Interface mutations in an antibody Fv directed at a bacterial CheY response receiver

A phenylalanine on a β-strand is the most distinctive residue of this site, lying within reach of both antibody chains. It belongs to the target, the bacterial response receiver CheY associated with MCPs of classes 40H and 40+24H. The site also takes in an acidic loop and a helix bearing leucines and glutamates.

Target sequence: MDVRVMLVDDEAMVRAAVEDMFRVKGGAITTAAGGEDCLAQLEAGFRGVILMDVMMPRMNGWATIREIVRRGLYEGNIIIMLTGIGEPDSQMEGLQEYVSDFLAKPIDPRQLYEAVQHYRLLLAEEAAPHV

Starting Fv: VH: QVQLVQSGAEVKKPGSSVKVSCKASGYTRRFDEIHWVRQAPGQGLEWIGYIVPRNGRTEYNQKFKDKATITADESTNTAYMELSSLRSEDTAVYYCARGPAYFDYWGQGTLVTVSS VL: DIQMTQSPSTLSASVGDRVTITCSASSSVSFVHWYQQKPGKAPKLLIYTTSKLQSGVPARFSGSGSGTEFTLTISSLQPDDFATYYCHQYSPSSTTFGQGTKVEVK

Predicted complex (target, then binder):
């Protein structure tokens, strides 16, 4: 079963660029325009690798993770934070256990794709039937 | 609070093998990694590889692919590293450390001495 | 594999000095992490994701950089800061340390 990927980023150009990168590699990615959109898609049944931008209006990436946890939507997902140098992490307190990795912005397409494929494999292996 | 406790020092003869353990407590993240890092006397840190105890997945530094075997027992929260065909240059302190991303917790180190 | 090269290898300094250690990667990396190690002890995380202080680390430590060049700075060296410092890069497939920088009493 192919593990899905969601990019949560408020910038349409970033979402389009990452969609193009995955399409060239023969993969598919879903996008969310912000934290509220991310939550709606999780409530609709999305589970997979979540690339979470930190700086988003109204509901930033850390606030989004807090809501994911509060609503019981975390199980079945892996969260990777997309963060720039110098971005605040003061709201990260108590959320470290829900974040598996960090990737730097600006996004390097090769590093992003390699990280995503690694975490897709981990989720696929956890979901596998008894061996 | 995560704590990593390693097995005690070992003295081994060339050609033998050794198995070092790393017991974790306070383990909280779903896909934590247990990394192995060596430090030869007077030298820097050198990465050996890691295991994800939850599913047994491993990655190795190519230099150590034929030297080290990393395993885990999830029921006891213990990771293991076995070093085979020991030689004097394998004399080092071996650390375990928790990932991914950065190593926020380290074991106390296990000295392995290989001498005839 | 990405090589991490620290400069200087050894640094002689006095209490109160500003100390700067550099770490150069052979190709671009997302982040660098910094560790302090004292003789006979395991390394201790100081700075993660290039610039963020680990809990309990004094504010005199700071980190910066991007791409291939990164720095660790101690703004005013204290007696407890004489140690060896390592930079570190991580990816899911490989991890590399710099060779270390020993900060010793002048």
């Amino acid at each position: 079963m192919d593990v899905r990927v969601m990019l949560v980023d408020d910038e349409a150009m970033v979402r389009a660029a990452v969609e193009d990168m995955f399409r060239v590699k023969g993969g598919a990615i879903t996008t969310a325009a912000g934290g509220e959109d991310c939550l709606a898609q999780l409530e609709a049944g999305f589970r997979g690798v979540i690339l979470m931008d930190v700086m988003m209006p109204r509901m930033n990436g850390w606030a989004t993770i807090r809501e994911i946890v509060r609503r019981g939507l975390y199980e079945g997902n892996i969260i990777i934070m997309l963060t720039g140098i110098g971005e605040p992490d003061s709201q990260m307190e108590g959320l470290q256990e829900y974040v598996s990795d960090f990737l730097a912005k600006p996004i390097d397409p090769r590093q992003l794709y390699e990280a995503v494929q690694h975490y897709r494999l981990l989720l696929a292996e956890e979901a596998a039937p008894h061996v | 609070q995560v704590q990593l406790v390693q097995s005690g020092a070992e003295v081994k003869k060339p050609g033998s093998s050794v198995k070092v353990s790393c017991k974790a407590s306070g383990y909280t993240r779903r896909f934590d990694e247990i990394h192995w890092v060596r430090q030869a006397p007077g030298q820097g840190l050198e990465w050996i590889g890691y295991i994800v105890p939850r599913n047994g997945r491993t990655e190795y530094n190519q230099k150590f692919k034929d030297k080290a075997t990393i395993t885990a027992d999830e029921s006891t929260n213990t990771a293991y590293m076995e070093l085979s065909s020991l030689r004097s240059e394998d004399t080092a302190v071996y650390y375990c450390a928790r990932g991914p991303a950065y190593f926020d917790y380290w074991g106390q180190g296990t000295l392995v001495t290989v001498s005839s | 594999d990405i090589q991490m090269t620290q400069s200087p290898s050894t640094l002689s300094a006095s209490v109160g000095d500003r100390v700067t250690i550099t770490c150069s990667a052979s190709s671009s990396v997302s982040f660098v992490h910094w560790y302090q190690q004292k003789p006979g002890k395991a390394p201790k995380l100081l700075i993660y994701t290039t610039s963020k202080l680990q809990s309990g680390v004094p504010a005199r430590f700071s980190g910066s950089g991007s791409g291939t060049e990164f720095t660790l700075t101690i703004s005013s060296l204290q007696p407890d800061d004489f140690a060896t410092y390592y930079c570190h890069q991580y990816s899911p497939s490989s991890t590399t340390f710099g060779q270390g920088t020993k900060v010793e009493v002048k």

Binder residues are marked HC (heavy chain) or LC (light chain) and are numbered sequentially along each chain. None of these binders has been made or assayed, so all structures and binding effects are predictions.

In the starting design, which serves as the first lead, HC Tyr102, LC Phe31 and LC Thr49 gather around that phenylalanine, target Phe102. Arginines in CDR-H1 and CDR-H2 pair with target Glu75, Glu125 and Glu126, while HC Phe31 rests against target Ile78, Leu122 and Glu126.

Design 1. HC Glu33→Gln, in CDR-H1, is computed to be neutral, and the starting design remains the current lead. Both glutamate and glutamine only graze target His118. The mutation removes a charge while preserving shape, which suggests that the charge contributes little here.

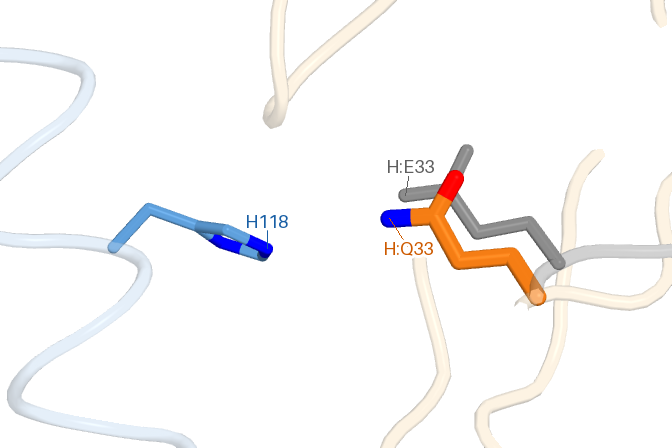
HC Glu33→Gln beside target His118, with the old side chain in gray, the new one in orange and the target in blue. Dashes in these pictures mark polar contacts in a single prediction; a bond that most other predictions lack is treated as absent in the text.

Design 2. HC Arg57→Met, in CDR-H2, leaves predicted binding about the same and is not kept. The arginine forms a salt bridge with target Glu125, whereas methionine lies against target Leu121 and Leu122. HC Asn55 also loses its hydrogen bond to target Glu125. New nonpolar contact plausibly offsets the polar losses.

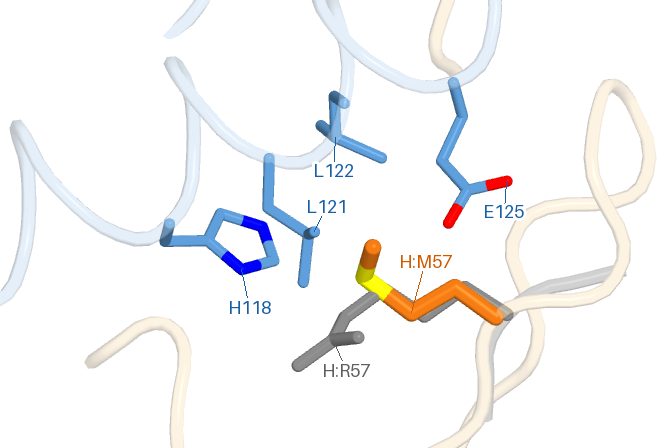
HC Arg57→Met with target His118, Leu121, Leu122 and Glu125.

Design 3. HC Glu33→Tyr + LC Tyr48→Arg is computed to be strongly unfavorable and is discarded. In the current lead, HC Glu33 brushes target His118, and the framework residue LC Tyr48 rests on target Met92. The variant cannot be placed reliably on the target, so its contacts offer no explanation, and this pair alone cannot show which mutation is responsible.

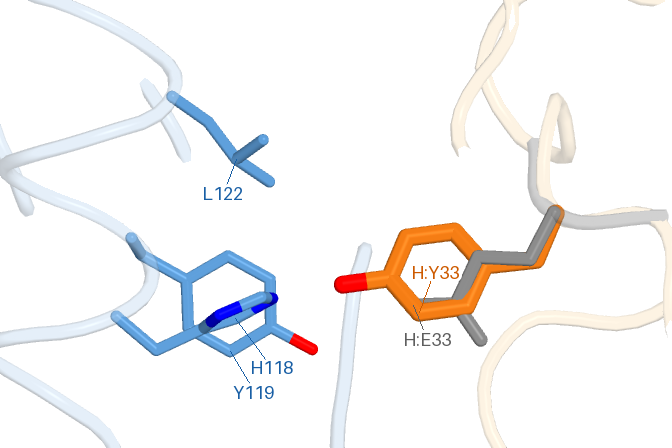
HC Glu33→Tyr, overlaid on the earlier design's pose, with target His118, Tyr119 and Leu122.

Design 4. With HC Arg57→Lys, computed binding is essentially unchanged, and the current lead stands. Although lysine keeps the positive charge, it contacts target Leu122 instead of pairing with target Glu125, and the hydrogen bond from HC Asn55 to that glutamate again disappears. The position seems to accept long side chains with or without a salt bridge.

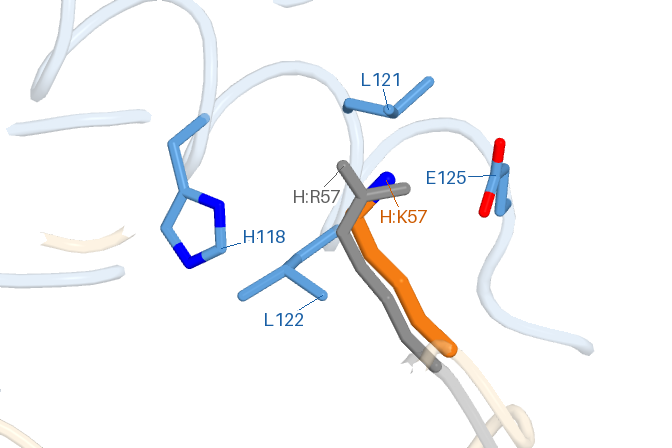
HC Arg57→Lys with target His118, Leu121, Leu122 and Glu125.

Design 5. On its own, LC Tyr48→Arg is computed to be favorable, and this design becomes the current lead. The tyrosine's contact with target Met92 gives way to a salt bridge with target Asp89. A long cationic side chain appears to suit this acidic loop better than an aromatic ring. By inference, the loss in design 3 stems from HC Glu33→Tyr, alone or in combination.

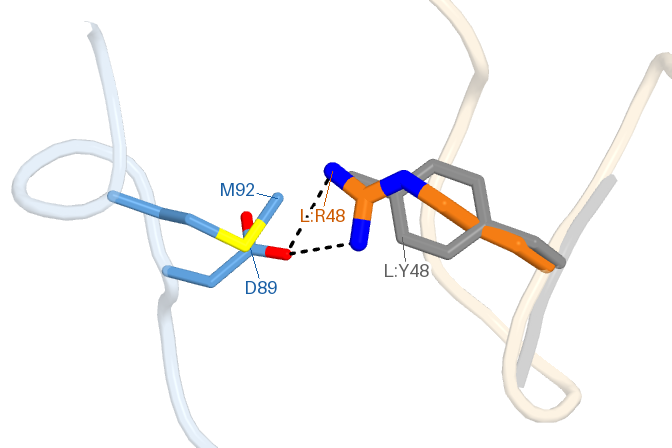
LC Tyr48→Arg with target Asp89 and Met92.

Design 6. HC Arg30→Lys, in CDR-H1, makes no appreciable computed difference and is not carried forward. Arginine forms salt bridges with target Glu75 and Glu126, while lysine pairs only with Glu75. HC Arg54 also stops packing against target Glu126. The bridge from HC Arg30 to that glutamate therefore seems dispensable in this setting.

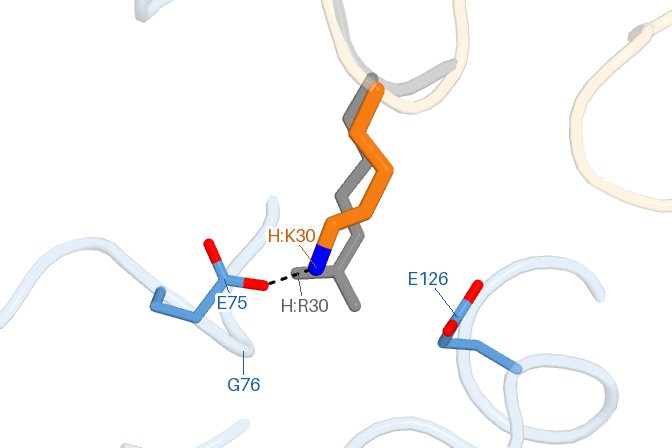
HC Arg30→Lys with target Glu75, Gly76 and Glu126.

Design 7. The pair HC Arg29→Met + LC Phe31→Trp is computed to be highly unfavorable and is rejected. In the current lead, HC Arg29 lies along target Glu97 and hydrogen-bonds to the backbone of target Val99, while LC Phe31, in CDR-L1, covers target Thr83, Phe102, Leu103 and Ala104. No dependable binding geometry emerges for the variant. Methionine cannot donate that hydrogen bond, and tryptophan may be too large, but these possibilities cannot be separated.

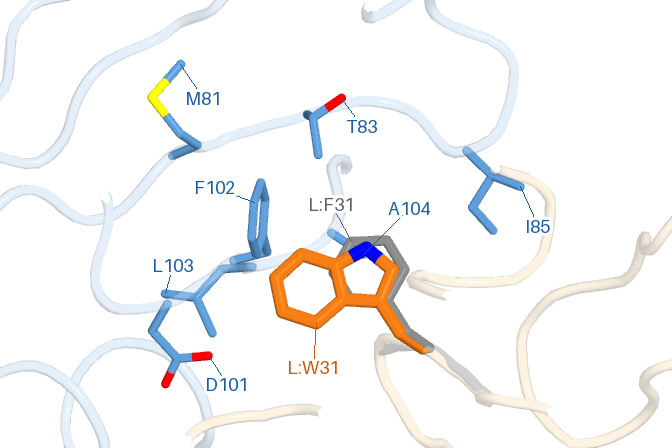
LC Phe31→Trp, overlaid on the earlier design's pose, with target residues including Thr83, Phe102, Leu103 and Ala104.

Design 8. For HC Arg29→Tyr + LC Val29→Asp, the effect is computed to be strongly unfavorable, so neither mutation is kept. The first replaces the arginine that engages target Glu97 and Val99. The second puts a charge in place of a CDR-L1 valine that scarcely reaches target Gln111. The variant's placement is too uncertain to interpret. Loss of the arginine could be responsible, as could disturbance of a loop that the valine may support.

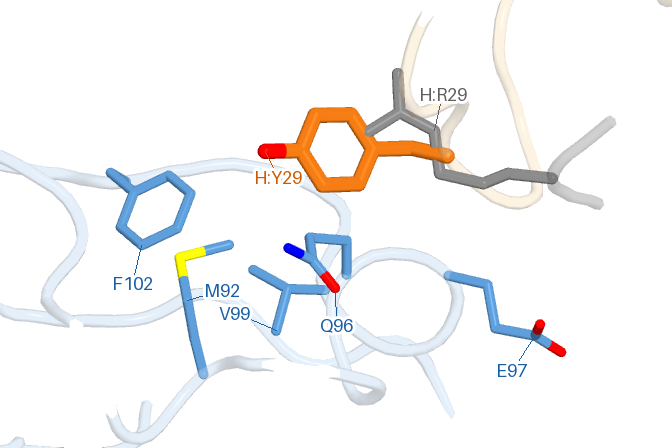
HC Arg29→Tyr with target Met92, Gln96, Glu97, Val99 and Phe102.

Design 9. LC Phe31→Val is computed to be unfavorable, and phenylalanine stays. Where the ring spans target Thr83 and Phe102 through Ala104, valine only skims Phe102 and Ala104. LC Ser30 also loses its hydrogen bond to target Gln111, although HC Arg57 gains contact with target Leu122. Valine is hydrophobic but probably too short to cover this strand surface.

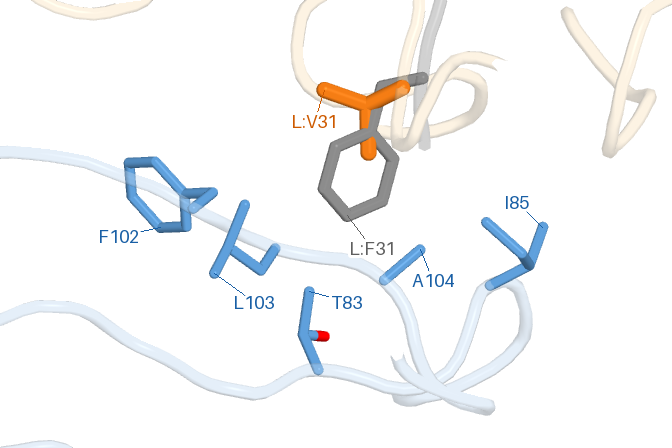
LC Phe31→Val with target Thr83, Ile85, Phe102, Leu103 and Ala104.

Design 10. In CDR-L3, LC Pro92→Asp is computed to be unfavorable by a wide margin and is dropped. The proline sits against target His118, whereas the aspartate variant has no well-defined position on the target. The cause is therefore conjectural: the mutation may loosen the loop, or bring a negative charge too near target Glu114.

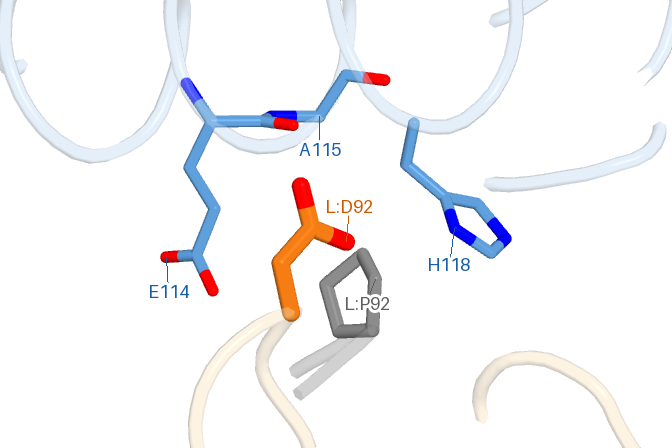
LC Pro92→Asp, overlaid on the earlier design's pose, with target Glu114, Ala115 and His118.

Design 11. Together, HC Arg30→Asn + LC Lys52→His are computed to be neutral, leaving the current lead in place. HC Asn30 contacts target Tyr74 instead of bridging to target Glu75 and Glu126. In CDR-L2, LC His52 still touches target Asp89 but lacks the lysine's hydrogen bonds to the backbone of target Ile85 and Glu87. LC Ser93 also loses its bond to target Glu114. Rearrangement in CDR-H2 may compensate: HC Arg54 pairs with target Glu75, HC Asn55 shifts its hydrogen bond from target Glu125 to the backbone of target Leu122, and HC Arg57 meets that leucine.

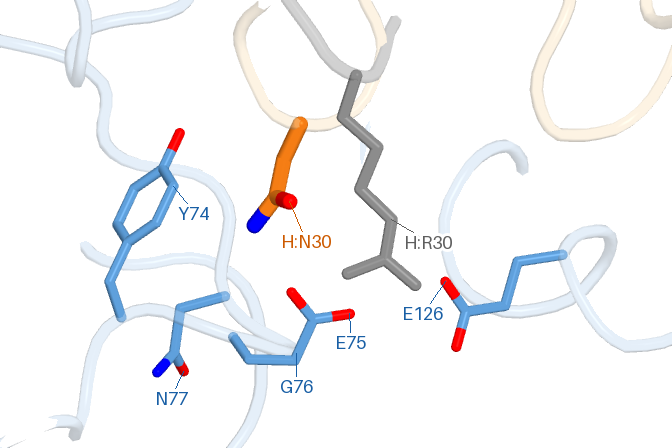
HC Arg30→Asn with target Tyr74, Glu75, Gly76, Asn77 and Glu126.

Design 12. HC Asn55→Val, in CDR-H2, is computed to be favorable and joins LC Arg48 in the current lead. Asparagine hydrogen-bonds to target Glu125, whereas valine nestles against target Glu125 and Glu126. HC Arg57 gains contact with target Leu122, while HC Arg29 loses its bond to the backbone of target Val99. Glutamates have nonpolar methylene groups, and covering them may be worth more than a hydrogen bond for which water competes.

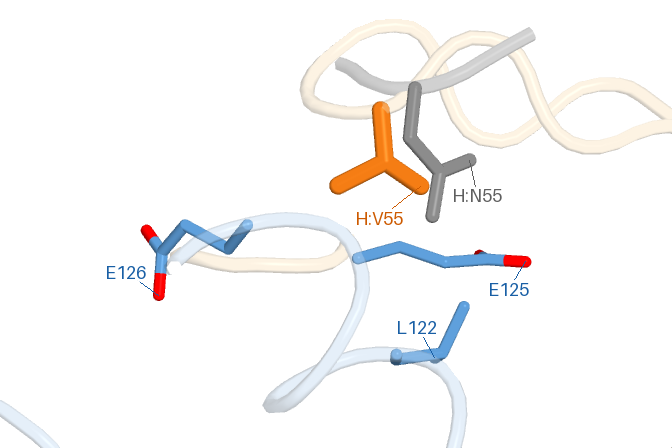
HC Asn55→Val with target Leu122, Glu125 and Glu126.

Design 13. The combination HC Phe31→Tyr + LC Ser30→Asn is computed to be favorable, and both mutations enter the current lead. HC Tyr31 preserves the ring's contacts with target Ile78, Leu122, Leu123 and Glu126, and adds a hydrogen bond to that glutamate. LC Asn30 trades the serine's bond to target Gln111 for hydrogen bonds to the backbone of target Phe102 and Ala104, and rests on target Leu103. An amide, being both donor and acceptor, is well suited to exposed strand backbone. HC Arg29 also regains its bond to target Val99. Either mutation, or both, could account for the gain.

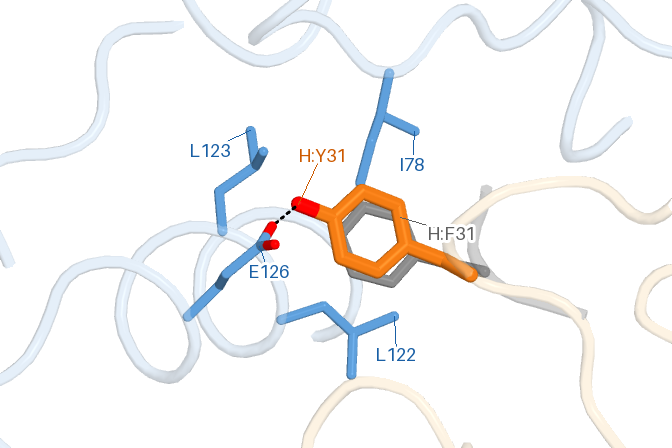
HC Phe31→Tyr with target Ile78, Leu122, Leu123 and Glu126.

Design 14. LC Asn30→Thr is computed to be unfavorable, so asparagine is retained. Threonine touches target Leu103 and Ala104 and hydrogen-bonds to target Gln111, but the bonds to the strand backbone vanish. The backbone of LC Ser28 also loses its bond to target Gln111. The result suggests that a short hydroxyl side chain cannot stand in for the amide.

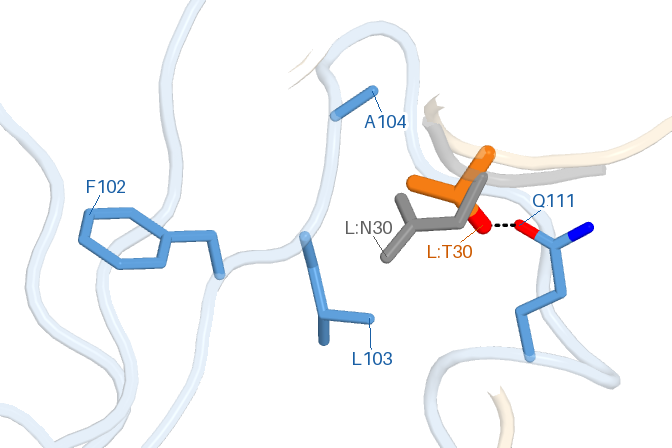
LC Asn30→Thr with target Phe102, Leu103, Ala104 and Gln111.

Design 15. HC Arg54→His + LC Tyr90→Arg has little effect on predicted binding and is not adopted. HC His54 stays against target Glu126, with a hydrogen bond replacing the salt bridge. LC Tyr90, in CDR-L3, makes only glancing contact with target Asp101 and Tyr119, and the arginine finds no consistent partner. Peripheral changes may cancel: HC Ala101 meets target Phe102 and LC Thr50 meets target Ile85, while HC Val55 leaves target Glu125 and HC Pro100 leaves target Ser100.

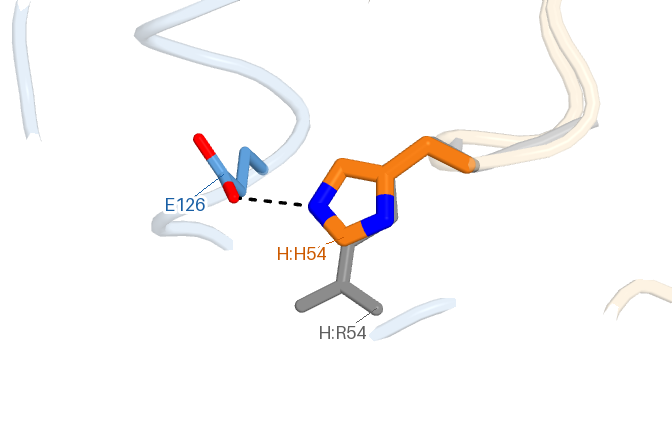
HC Arg54→His with target Glu126.

Design 16. LC Asn30→Tyr is computed to be strongly unfavorable, and the current lead is unchanged. The ring lies on target Leu103, Ala104 and Gln111 without the amide's backbone hydrogen bonds. Elsewhere, HC Thr28 replaces HC Tyr27 against target Glu97, LC Thr50 and LC Ser51 engage target Ile85, and LC Ser93 loses its bond to target Glu114. As with threonine, losing the backbone bonds is a likely cost, and the added bulk may also shift the interface.

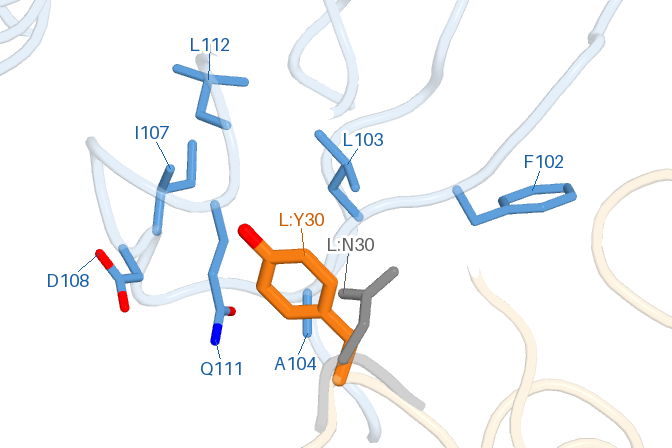
LC Asn30→Tyr with target residues including Phe102, Leu103, Ala104 and Gln111.

The best overall is design 13, which carries HC Phe31→Tyr + HC Asn55→Val + LC Ser30→Asn + LC Tyr48→Arg. Its binding is computed to be far more favorable than that of the starting design, and its interface is predicted with confidence.

Final Fv: VH: QVQLVQSGAEVKKPGSSVKVSCKASGYTRRYDEIHWVRQAPGQGLEWIGYIVPRVGRTEYNQKFKDKATITADESTNTAYMELSSLRSEDTAVYYCARGPAYFDYWGQGTLVTVSS VL: DIQMTQSPSTLSASVGDRVTITCSASSSVNFVHWYQQKPGKAPKLLIRTTSKLQSGVPARFSGSGSGTEFTLTISSLQPDDFATYYCHQYSPSSTTFGQGTKVEVK

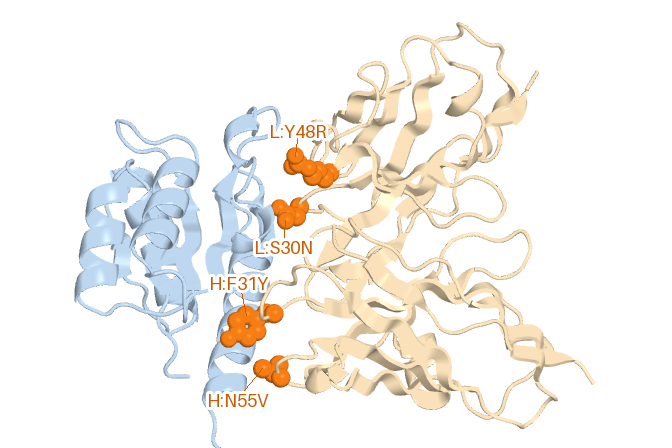
The final complex, with the target in pale blue, the binder in pale orange and side chains that differ from the start as orange spheres.

Along the target strand from Phe102 to Ala104, the predictions favor an amide that bonds to the backbone beside a ring that covers the surface, as LC Asn30 and LC Phe31 provide. At target Asp89 they favor a positive charge, supplied by LC Arg48. On the helix carrying target Leu122, Glu125 and Glu126, they favor the compact, nonpolar HC Val55, and they accommodate HC Tyr31, whose separate contribution is unresolved. The salt bridges of HC Arg30, HC Arg54 and HC Arg57 each appear replaceable when other contacts take over.

The predictions argue against threonine or tyrosine at LC position 30, a small side chain such as valine at LC position 31, and aspartate in place of LC Pro92 beside target His118. Tyrosine at HC position 33, tryptophan at LC position 31, aspartate at LC position 29 and replacement of HC Arg29 also warrant caution, although that evidence comes only from paired mutations.